# Editing a nanobody against a Bacteroidota nucleotidyltransferase

The target is a nucleotidyltransferase family protein from Bacteroidota, and the sequence used here may be just one domain of it.

Target sequence: MLHPILQHKLPEVVAICKQHRVKQLYAFGSVCTDKFDSESDIDFIISFDDLYFDDYADNYFSLESQLSKTLGRNIDLVTDRTIQNPFFRKVIEKTKTPIYE

Starting nanobody (VHH): EVQLVESGGGLVQAGGSLRLFCAASGFTSGRLPSAWLRQAPGKRREWVALILPYGETFYADSVKDRFTISRDNAKNTVSLQMNSLKPEDTAIYFCARRYDPGQLLWGQGTQVTVSS

In silico complex, binder last:
């Protein structure tokens, strides 16, 4: 269940993902629960289509910036590749919600 | 006051090594995405290396296997180890970090000059 801060902005988030060659975007953590509050960041798991580094870096920071502006919150973008911590993986799988695929 | 300060630049012979440091102050978290960029005279600023909040790193092809970005969250620093330096690496190097929604902060830069 998505917090309204994200739910109400889904069309904009999806449009931003399309513009940034996002392959998949999931929300996870507090924004997917009733524990989201005024101090919470919005956490996403992201994967991009294959990109050269220059395109990847521009895409990553542009995406993070546009999502942050659109949602009015700090955004934490995590990639599938870096999720090695078993506890963190459990939290992700427990709360993970598809946003864009 | 939020600030990024680069250091460690200088003159080095081709094939040499240099380590750059980026000290951050006034940030509440040390794990925000951070990057190094560079700008050579007459060229646009280009990305060099990126480190994501959970440690994943990415590099421009021109520096891959020669440069290593790393972060020390306890010291709130990001560093760039530069090995096998080439004259083409001569540039002003900037570190950048996410600060506020929609804002990327960067420092004043540090000059790296690689002589043949």
């Amino acid at each position: 269940m998505l917090h309204p801060i994200l739910q109400h902005k889904l069309p904009e988030v999806v449009a931003i993902c399309k513009q940034h060659r996002v392959k998949q975007l999931y929300a996870f953590g507090s924004v997917c629960t009733d524990k989201f509050d005024s101090e919470s960041d919005i956490d996403f798991i992201i994967s991009f289509d294959d990109l050269y580094f220059d395109d990847y870096a521009d895409n990553y920071f542009s995406l993070e910036s546009q999502l942050s502006k659109t949602l009015g919150r700090n955004i934490d973008l995590v990639t599938d590749r870096t999720i090695q911590n078993p506890f963190f993986r459990k939290v992700i799988e427990k709360t993970k919600t598809p946003i864009y695929e | 006051e939020v600030q990024l300060v680069e250091s460690g630049g200088g003159l080095v012979q081709a094939g040499g090594s240099l380590r750059l440091f980026c000290a951050a102050s006034g940030f509440t978290s040390g794990r925000l995405p951070s990057a190094w960029l560079r700008q050579a005279p007459g060229k646009r600023r280009e990305w060099v290396a990126l480190i994501l909040p959970y440690g994943e790193t990415f590099y421009a092809d021109s520096v891959k296997d020669r440069f290593t970005i790393s972060r020390d969250n306890a010291k709130n620093t990001v560093s760039l180890q530069m090995n096998s330096l080439k004259p083409e690496d001569t540039a002003i190097y900037f570190c950048a970090r996410r600060y506020d929604p929609g804002q990327l902060l960067w420092g004043q830069g540090t000059q790296v000059t690689v002589s043949s």

Residues are numbered sequentially along each chain, not by an antibody scheme. The site on the target combines a helical stretch from Phe53 to Lys69, a loop at Asn74, a strand from Asp76 to Thr79, and the helical residues Arg81, Thr82 and Phe88.

All structures and outcomes here are model predictions, and none has been tested in an experiment. Each candidate is made from, and compared with, the best design so far, called the template.

## 1. L50I+Y54E

Both edits fall in CDR2. Binder Leu50 rests against target Phe53, Tyr56 and Phe61, and binder Tyr54 against target Val78, Thr82 and Phe88.

With L50I+Y54E, the binder ends up binding worse in the prediction. No reliable pose emerges. Branching closer to the backbone may fit the aromatic rings poorly, or a charge may be unwelcome near Phe88. The template stays.

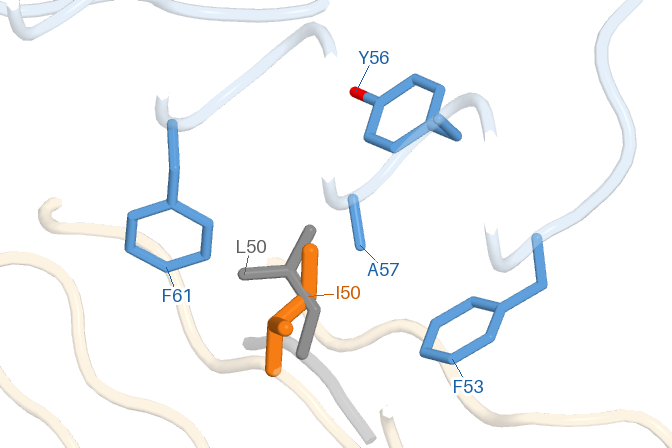
L50I is shown with the old side chain in gray, the new one in orange, and target Phe53, Tyr56, Ala57 and Phe61 in blue. In every panel, a dashed line is a polar contact in that particular model; some don't hold up in repeat predictions, and the text doesn't count them.

## 2. P53E+Y54E

Binder Pro53 only grazes target Tyr60 and Asp76, while Tyr54 covers the target's Val78 patch.

Our model suggests that P53E+Y54E leaves recognition of the target about the same. Glu53 sits near the like charge of target Asp76, Glu54 just brushes target Val78 and Thr82, and the binder loses contacts with target Tyr56 and Thr79. These changes do not explain the tolerance, but it casts suspicion on L50I in candidate 1. Neither edit is kept.

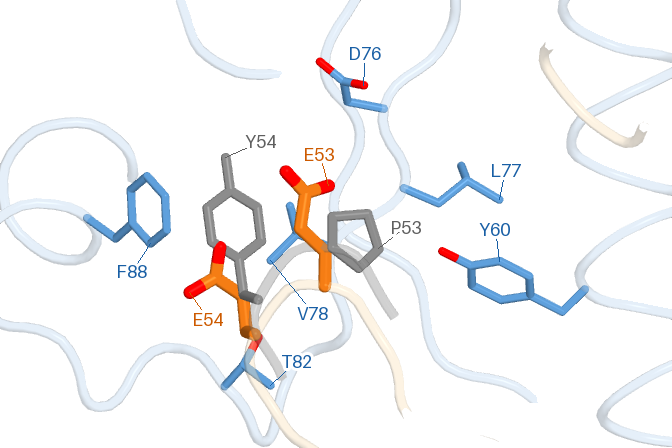
P53E+Y54E is shown with target Tyr60, Asp76, Val78, Thr82 and Phe88.

## 3. T57H

Binder Thr57, in CDR2, has no lasting contact with the target.

Adding T57H should make little difference to predicted binding. Histidine finds no steady partner either, probably because this side chain lies outside the interface. Thr57 stays.

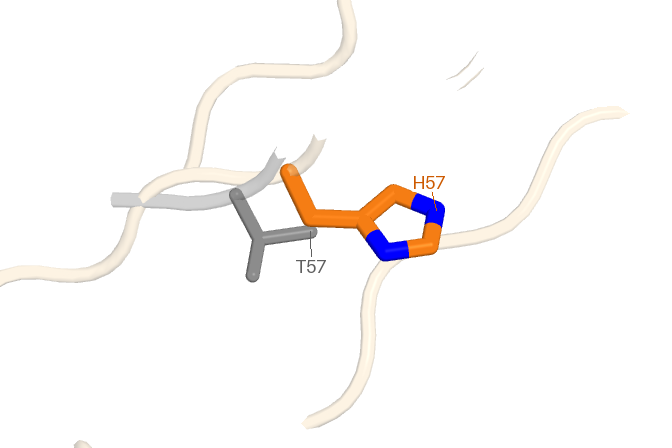
T57H is shown with no target residue close enough to draw.

## 4. R31P+Y54R

Binder Arg31, in CDR1, lightly touches target Asp76, and Tyr54 lies against target Val78, Thr82 and Phe88.

The R31P+Y54R pair leaves computed affinity roughly intact. Pro31 makes no steady contact. Arg54 still reaches target Val78 and Phe88 and forms salt bridges with target Asp43 and Asp76, while binder Trp47 gains contact with target Asp54. The bridges may only offset what is given up, including the cost of stripping water from the charges. The template is unchanged.

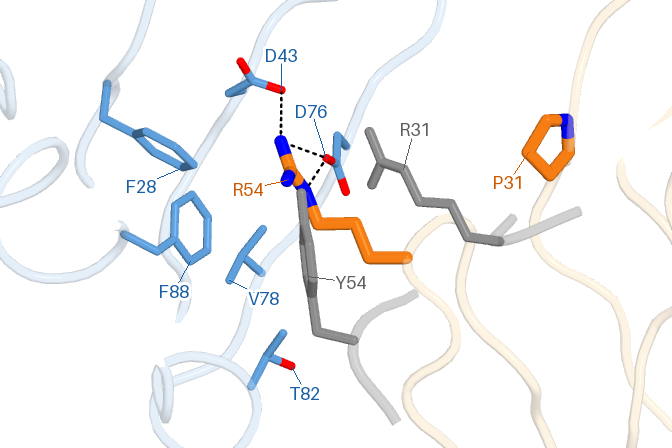
R31P+Y54R is shown with target Asp43, Asp76, Val78, Thr82 and Phe88.

## 5. L50K+F58G

Binder Leu50 and Phe58, both in CDR2, share target Phe53 and Tyr56, and Leu50 also meets target Phe61.

It would seem that L50K+F58G leaves predicted affinity far lower. The model finds no dependable pose. Lysine would bring a charge among aromatic rings and glycine would remove their neighboring cover, so either could be responsible. Both are dropped.

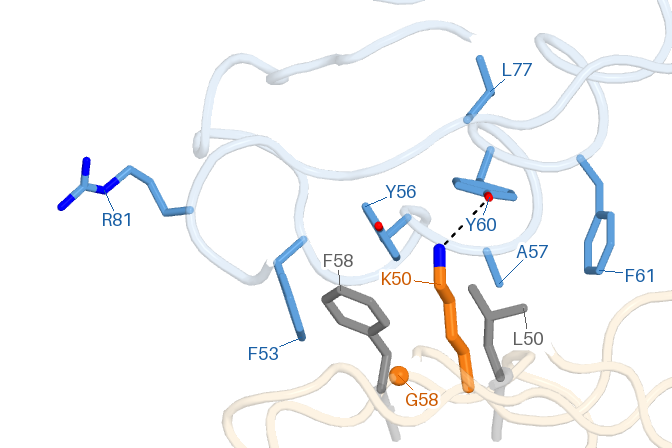
L50K+F58G is shown with target Phe53, Tyr56, Phe61 and Arg81.

## 6. L50D+L52I

Binder Leu50 faces the target's aromatic cluster, and Leu52, also in CDR2, leans on target Tyr60.

L50D+L52I appears to impair modelled binding severely, and the complex has no trustworthy arrangement. Burying a carboxylate against nonpolar rings is a likely cost, though L52I is not tested alone. The template stays.

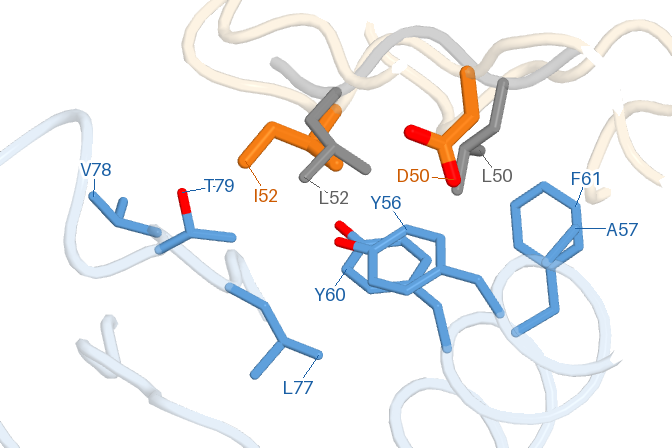
L50D+L52I is shown with target Tyr56, Ala57, Tyr60 and Phe61.

## 7. P33L+E56T

Binder Pro33, in CDR1, sits against target Tyr60 and Phe61. Glu56, in CDR2, contacts target Thr79, Arg81 and Thr82, with a hydrogen bond to Thr79 and a salt bridge to Arg81.

As for P33L+E56T, the binder is predicted to bind much worse, with no settled pose. Threonine cannot supply the salt bridge, and leucine may crowd a space that suits compact proline. The two effects cannot be separated, and neither edit is kept.

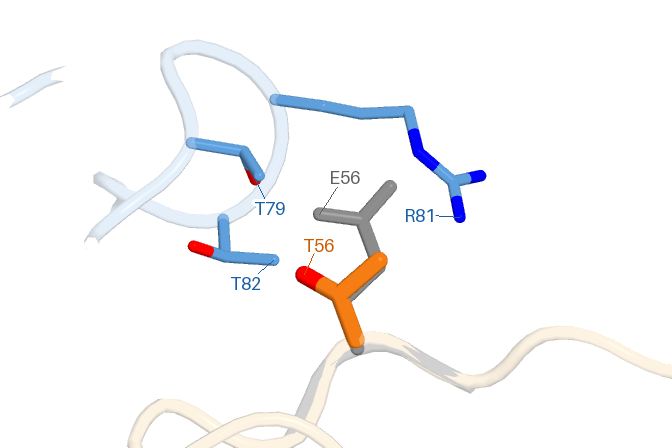
E56T is shown near target Thr79, Arg81 and Thr82, with the variant laid onto the template's pose.

## 8. Y54M+L104M

Binder Tyr54 covers target Val78, Thr82 and Phe88, and Leu104, in CDR3, touches target Phe61.

Our model suggests that Y54M+L104M hinders recognition of the target. The pose is uncertain. Because position 54 tolerates larger chemical changes in candidates 2 and 4, flexible methionine at 104 is a plausible but unproven cause. The template stays.

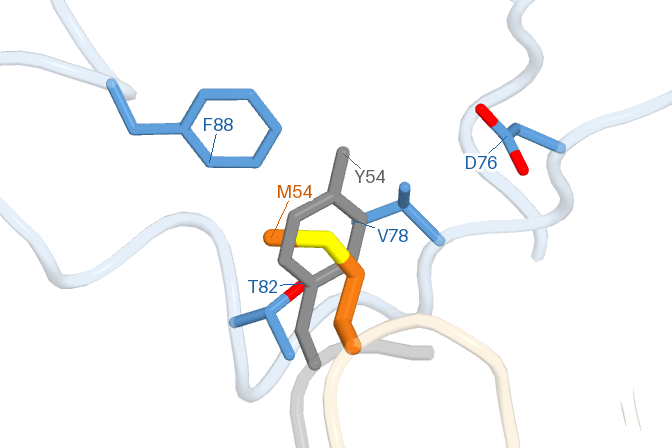
Y54M is shown with target Asp76, Val78, Thr82 and Phe88.

## 9. P53L+E56D

Binder Pro53 skims target Tyr60 and Asp76, while Glu56 bonds to target Thr79 and Arg81 and touches Thr82.

Adding P53L+E56D should make binding tighter, according to the model. Leu53 settles against target Asp76, and Asp56 hydrogen-bonds to target Thr79 and Thr82. The backbone of binder Thr57 gains a hydrogen bond to target Arg81, although Asp56 shows no salt bridge here and binder Trp47 loses its packing against target Asp58. Leucine may fill spare room while the shorter acid draws the loop closer. Both edits enter the template.

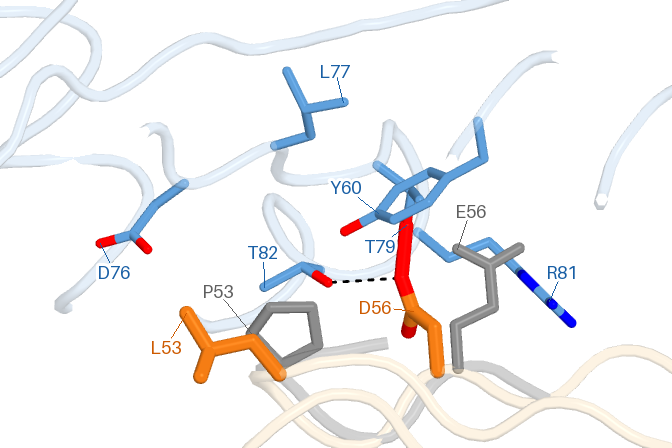
P53L+E56D is shown with target Asp76, Thr79, Arg81 and Thr82.

## 10. F58R

In the new template, binder Phe58 contacts target Phe53, Tyr56, Thr79 and Arg81.

The F58R edit boosts predicted affinity. Arg58 still lies against target Phe53, Tyr56 and Arg81 and adds a hydrogen bond to Tyr56, despite the like charge of Arg81. Elsewhere, binder Leu50 reaches target Ala57 and binder Arg98 forms a salt bridge with target Asp76. Arginine's flat guanidinium group probably replaces some of the ring's packing while also donating a hydrogen bond. F58R is carried forward.

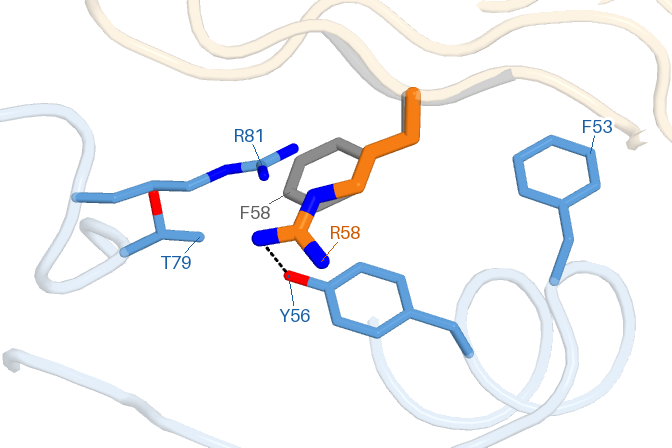
F58R is shown with target Phe53, Tyr56, Thr79 and Arg81.

## 11. L50T

Binder Leu50 now nestles among target Phe53, Tyr56, Ala57 and Phe61.

It would seem that L50T leaves computed affinity far lower, and no reliable pose remains. This single edit isolates the importance of position 50. Since candidates with isoleucine, lysine and aspartate here also lose ground, the pocket probably needs leucine's shape as well as its nonpolar character. Leu50 stays.

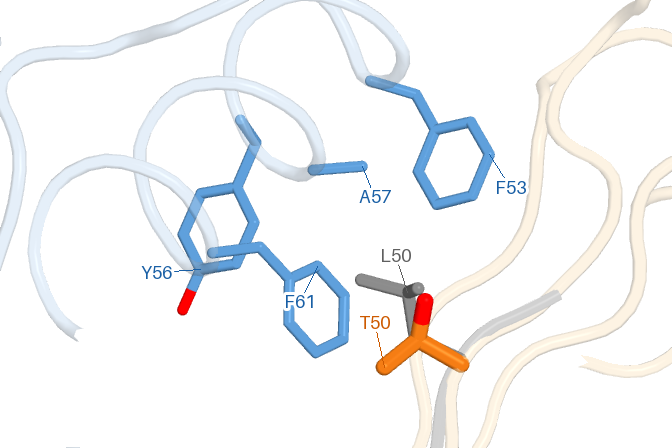
L50T is shown near target Phe53, Tyr56, Ala57 and Phe61, with the variant laid onto the template's pose.

## 12. D100P+G102A

In CDR3, binder Asp100 has no steady partner, and the backbone of Gly102 hydrogen-bonds to target Ser65.

D100P+G102A appears to improve predicted binding. Pro100 brushes target Asn74, and Ala102 keeps the Ser65 bond while meeting target Lys69. Binder Pro101 trades its contact with target Asn74 for a backbone hydrogen bond to Ser68. Binder Leu53 gains target Leu77, while Arg98 loses its bonds to target Ile75 and Asp76. Both edits restrict backbone motion and may hold the loop against the helix. The pair joins the template.

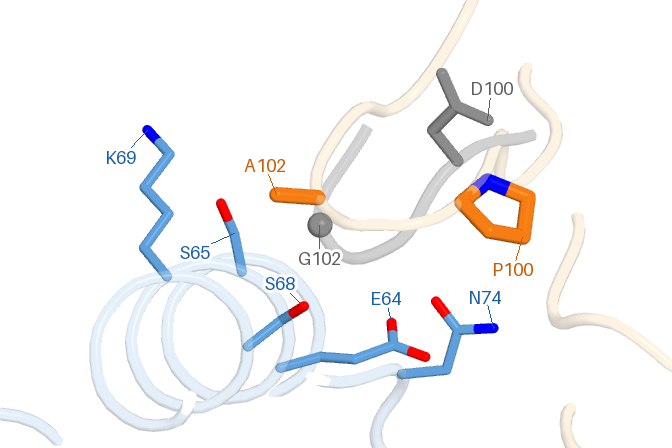
D100P+G102A is shown with target Ser65, Ser68, Lys69 and Asn74.

## 13. P100R+P101L

Binder Pro100 grazes target Asn74, and the backbone of Pro101 bonds to target Ser68.

As for P100R+P101L, the binder is expected to bind about as well as before. Arg100 remains peripheral. Leu101 contacts target Arg73 and Asn74, with a backbone hydrogen bond to Asn74, while binder Ala102 loses its bond to target Ser65. The loop seems to swap one set of contacts for another, so its prolines are not essential. The template is unchanged.

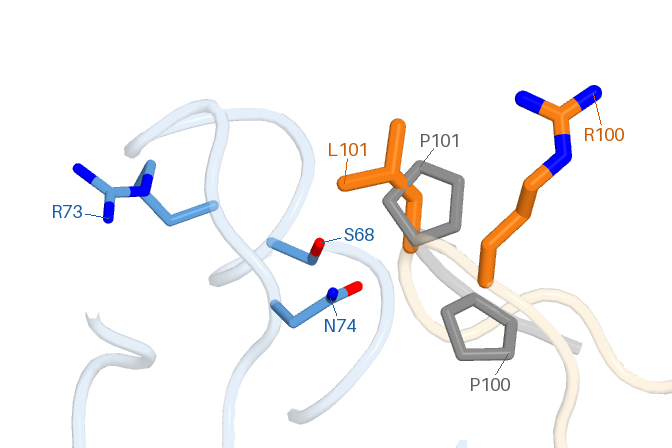
P100R+P101L is shown with target Ser68, Arg73 and Asn74.

## 14. R98Y

Binder Arg98, in CDR3, lies along target Glu64, forms a salt bridge with it, and hydrogen-bonds to the backbone of target Phe61.

Our model suggests that R98Y greatly hinders recognition of the target. Tyr98 still touches Glu64 but makes neither bond. Binder Arg31 also loses a salt bridge to target Asp76, and Leu53 loses target Leu77. Bulk evidently cannot replace arginine's charge and hydrogen bonding. Arg98 stays.

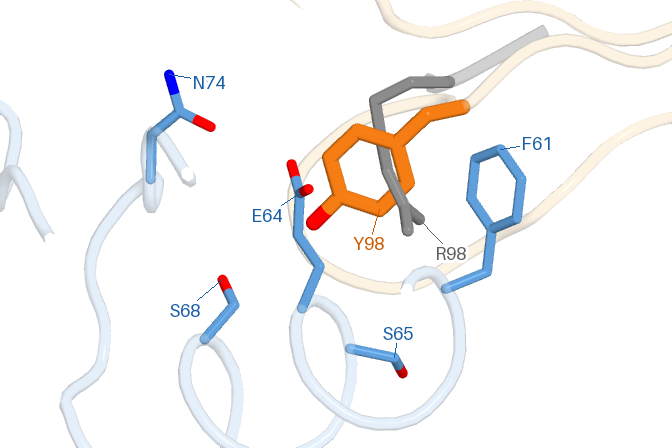
R98Y is shown with target Phe61, Glu64 and Ser65.

## 15. P33S+Y54F

Binder Pro33 rests on target Tyr60 and Phe61, and Tyr54 on target Val78, Thr82 and Phe88.

Adding P33S+Y54F should make predicted binding weaker. Phe54 keeps tyrosine's contacts, while Ser33 stays against target Phe61 and hydrogen-bonds to Tyr60. Binder Pro100 moves closer to target Asn74, but Arg31 loses target Asp76 and Leu53 loses target Leu77. Losing proline's rigid, nonpolar ring is the likelier cause, though it is not isolated. Both edits are dropped.

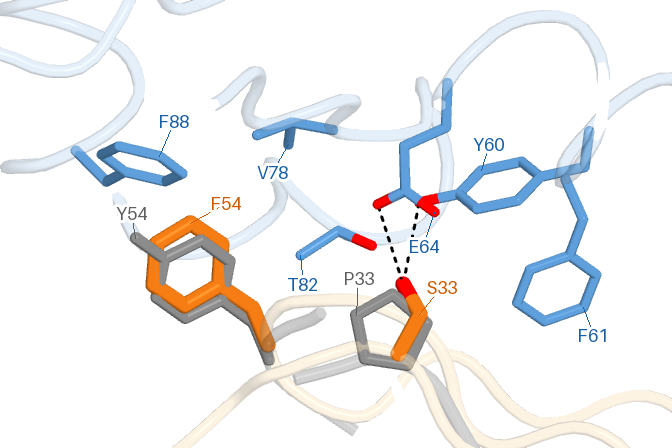
P33S+Y54F is shown with target Tyr60, Phe61, Val78, Thr82 and Phe88.

## 16. L53F+R58K

Binder Leu53 contacts target Asp76 and Leu77. Arg58 lies against target Phe53, Tyr56 and Arg81 and hydrogen-bonds to Tyr56.

The L53F+R58K pair sharply compromises modelled affinity. Binder Phe53 touches target Asp76 and Val78 but not Leu77. Lys58 keeps the aromatic contacts without the hydrogen bond or the Arg81 contact. Binder Arg31 loses its salt bridge, while Pro100 gains packing against target Asn74. Lysine may lack the flat shape that phenylalanine and arginine share at 58, or the ring at 53 may displace the loop. The template stays.

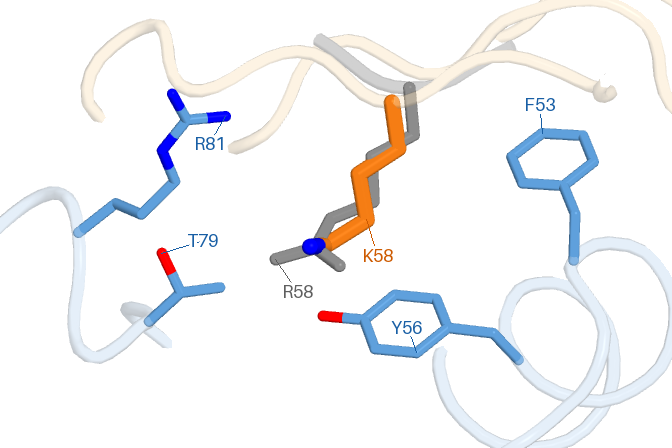
R58K is shown with target Phe53, Tyr56, Thr79 and Arg81.

## 17. L53G+R98P

Binder Leu53 meets target Asp76 and Leu77, and Arg98 bonds to target Glu64 and the Phe61 backbone.

It would seem that L53G+R98P leaves predicted affinity much lower. Gly53 has no steady contact, and Pro98 only touches target Phe61. Binder Pro33 and Trp47 gain packing against target Glu64 and Asp58, respectively, but Leu50 loses target Ala57 and Pro101 its bond to target Ser68. Losing Arg98's bonds fits candidate 14, though glycine may add to the cost. Neither edit is kept.

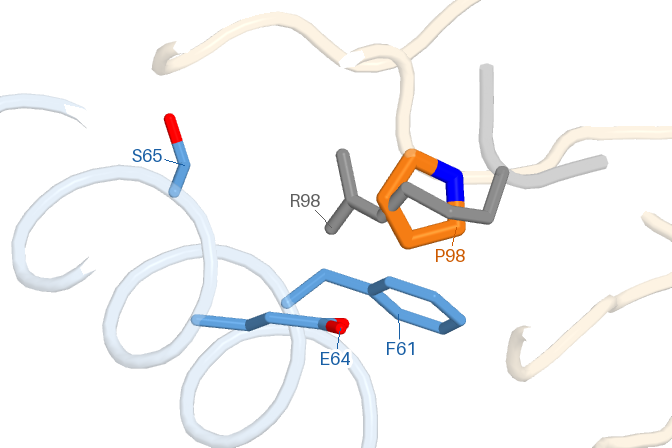
R98P is shown with target Phe61, Glu64 and Ser65.

## The final design

The best design is candidate 12, carrying P53L+E56D+F58R+D100P+G102A. It is predicted to bind far better than the starting nanobody, and its interface is modelled with confidence.

Final sequence: EVQLVESGGGLVQAGGSLRLFCAASGFTSGRLPSAWLRQAPGKRREWVALILLYGDTRYADSVKDRFTISRDNAKNTVSLQMNSLKPEDTAIYFCARRYPPAQLLWGQGTQVTVSS

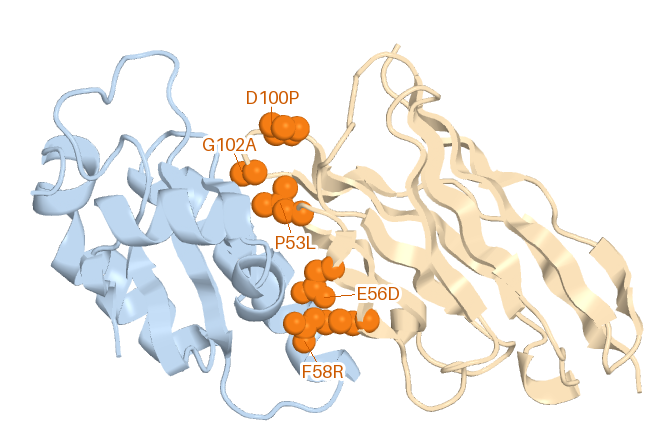
The whole final complex shows the target in pale blue, the binder in pale orange, and side chains that differ from the start as orange spheres.

## What this target wants from a binder

The predictions favor close nonpolar packing over target Phe53, Tyr56, Tyr60 and Phe61. Binder Leu50 is central, with Pro33, Trp47, Leu52, Ala60 and Leu104 around it. Arginine is preferred at binder position 58, where it combines packing with a hydrogen bond to target Tyr56, and at 98, where it pairs with target Glu64.

Along the target's strand, the favored combination is binder Leu53 against Asp76 and Leu77, with binder Asp56 bonding to Thr79 and, in the final model, Arg81. Binder Arg31 adds a salt bridge to target Asp76. In CDR3, Pro100 with Ala102 is favored, with backbone hydrogen bonds from binder positions 101 and 102 to target Ser68 and Ser65. Binder positions 54, 57, 100 and 101 show some tolerance.

The predictions argue most clearly against shrinking or adding polarity to Leu50 and against removing the charge of Arg98. Paired edits also suggest caution about isoleucine at 50, replacing Pro33 or Leu104, removing the acid at 56, and putting glycine or lysine at 58 or glycine or phenylalanine at 53.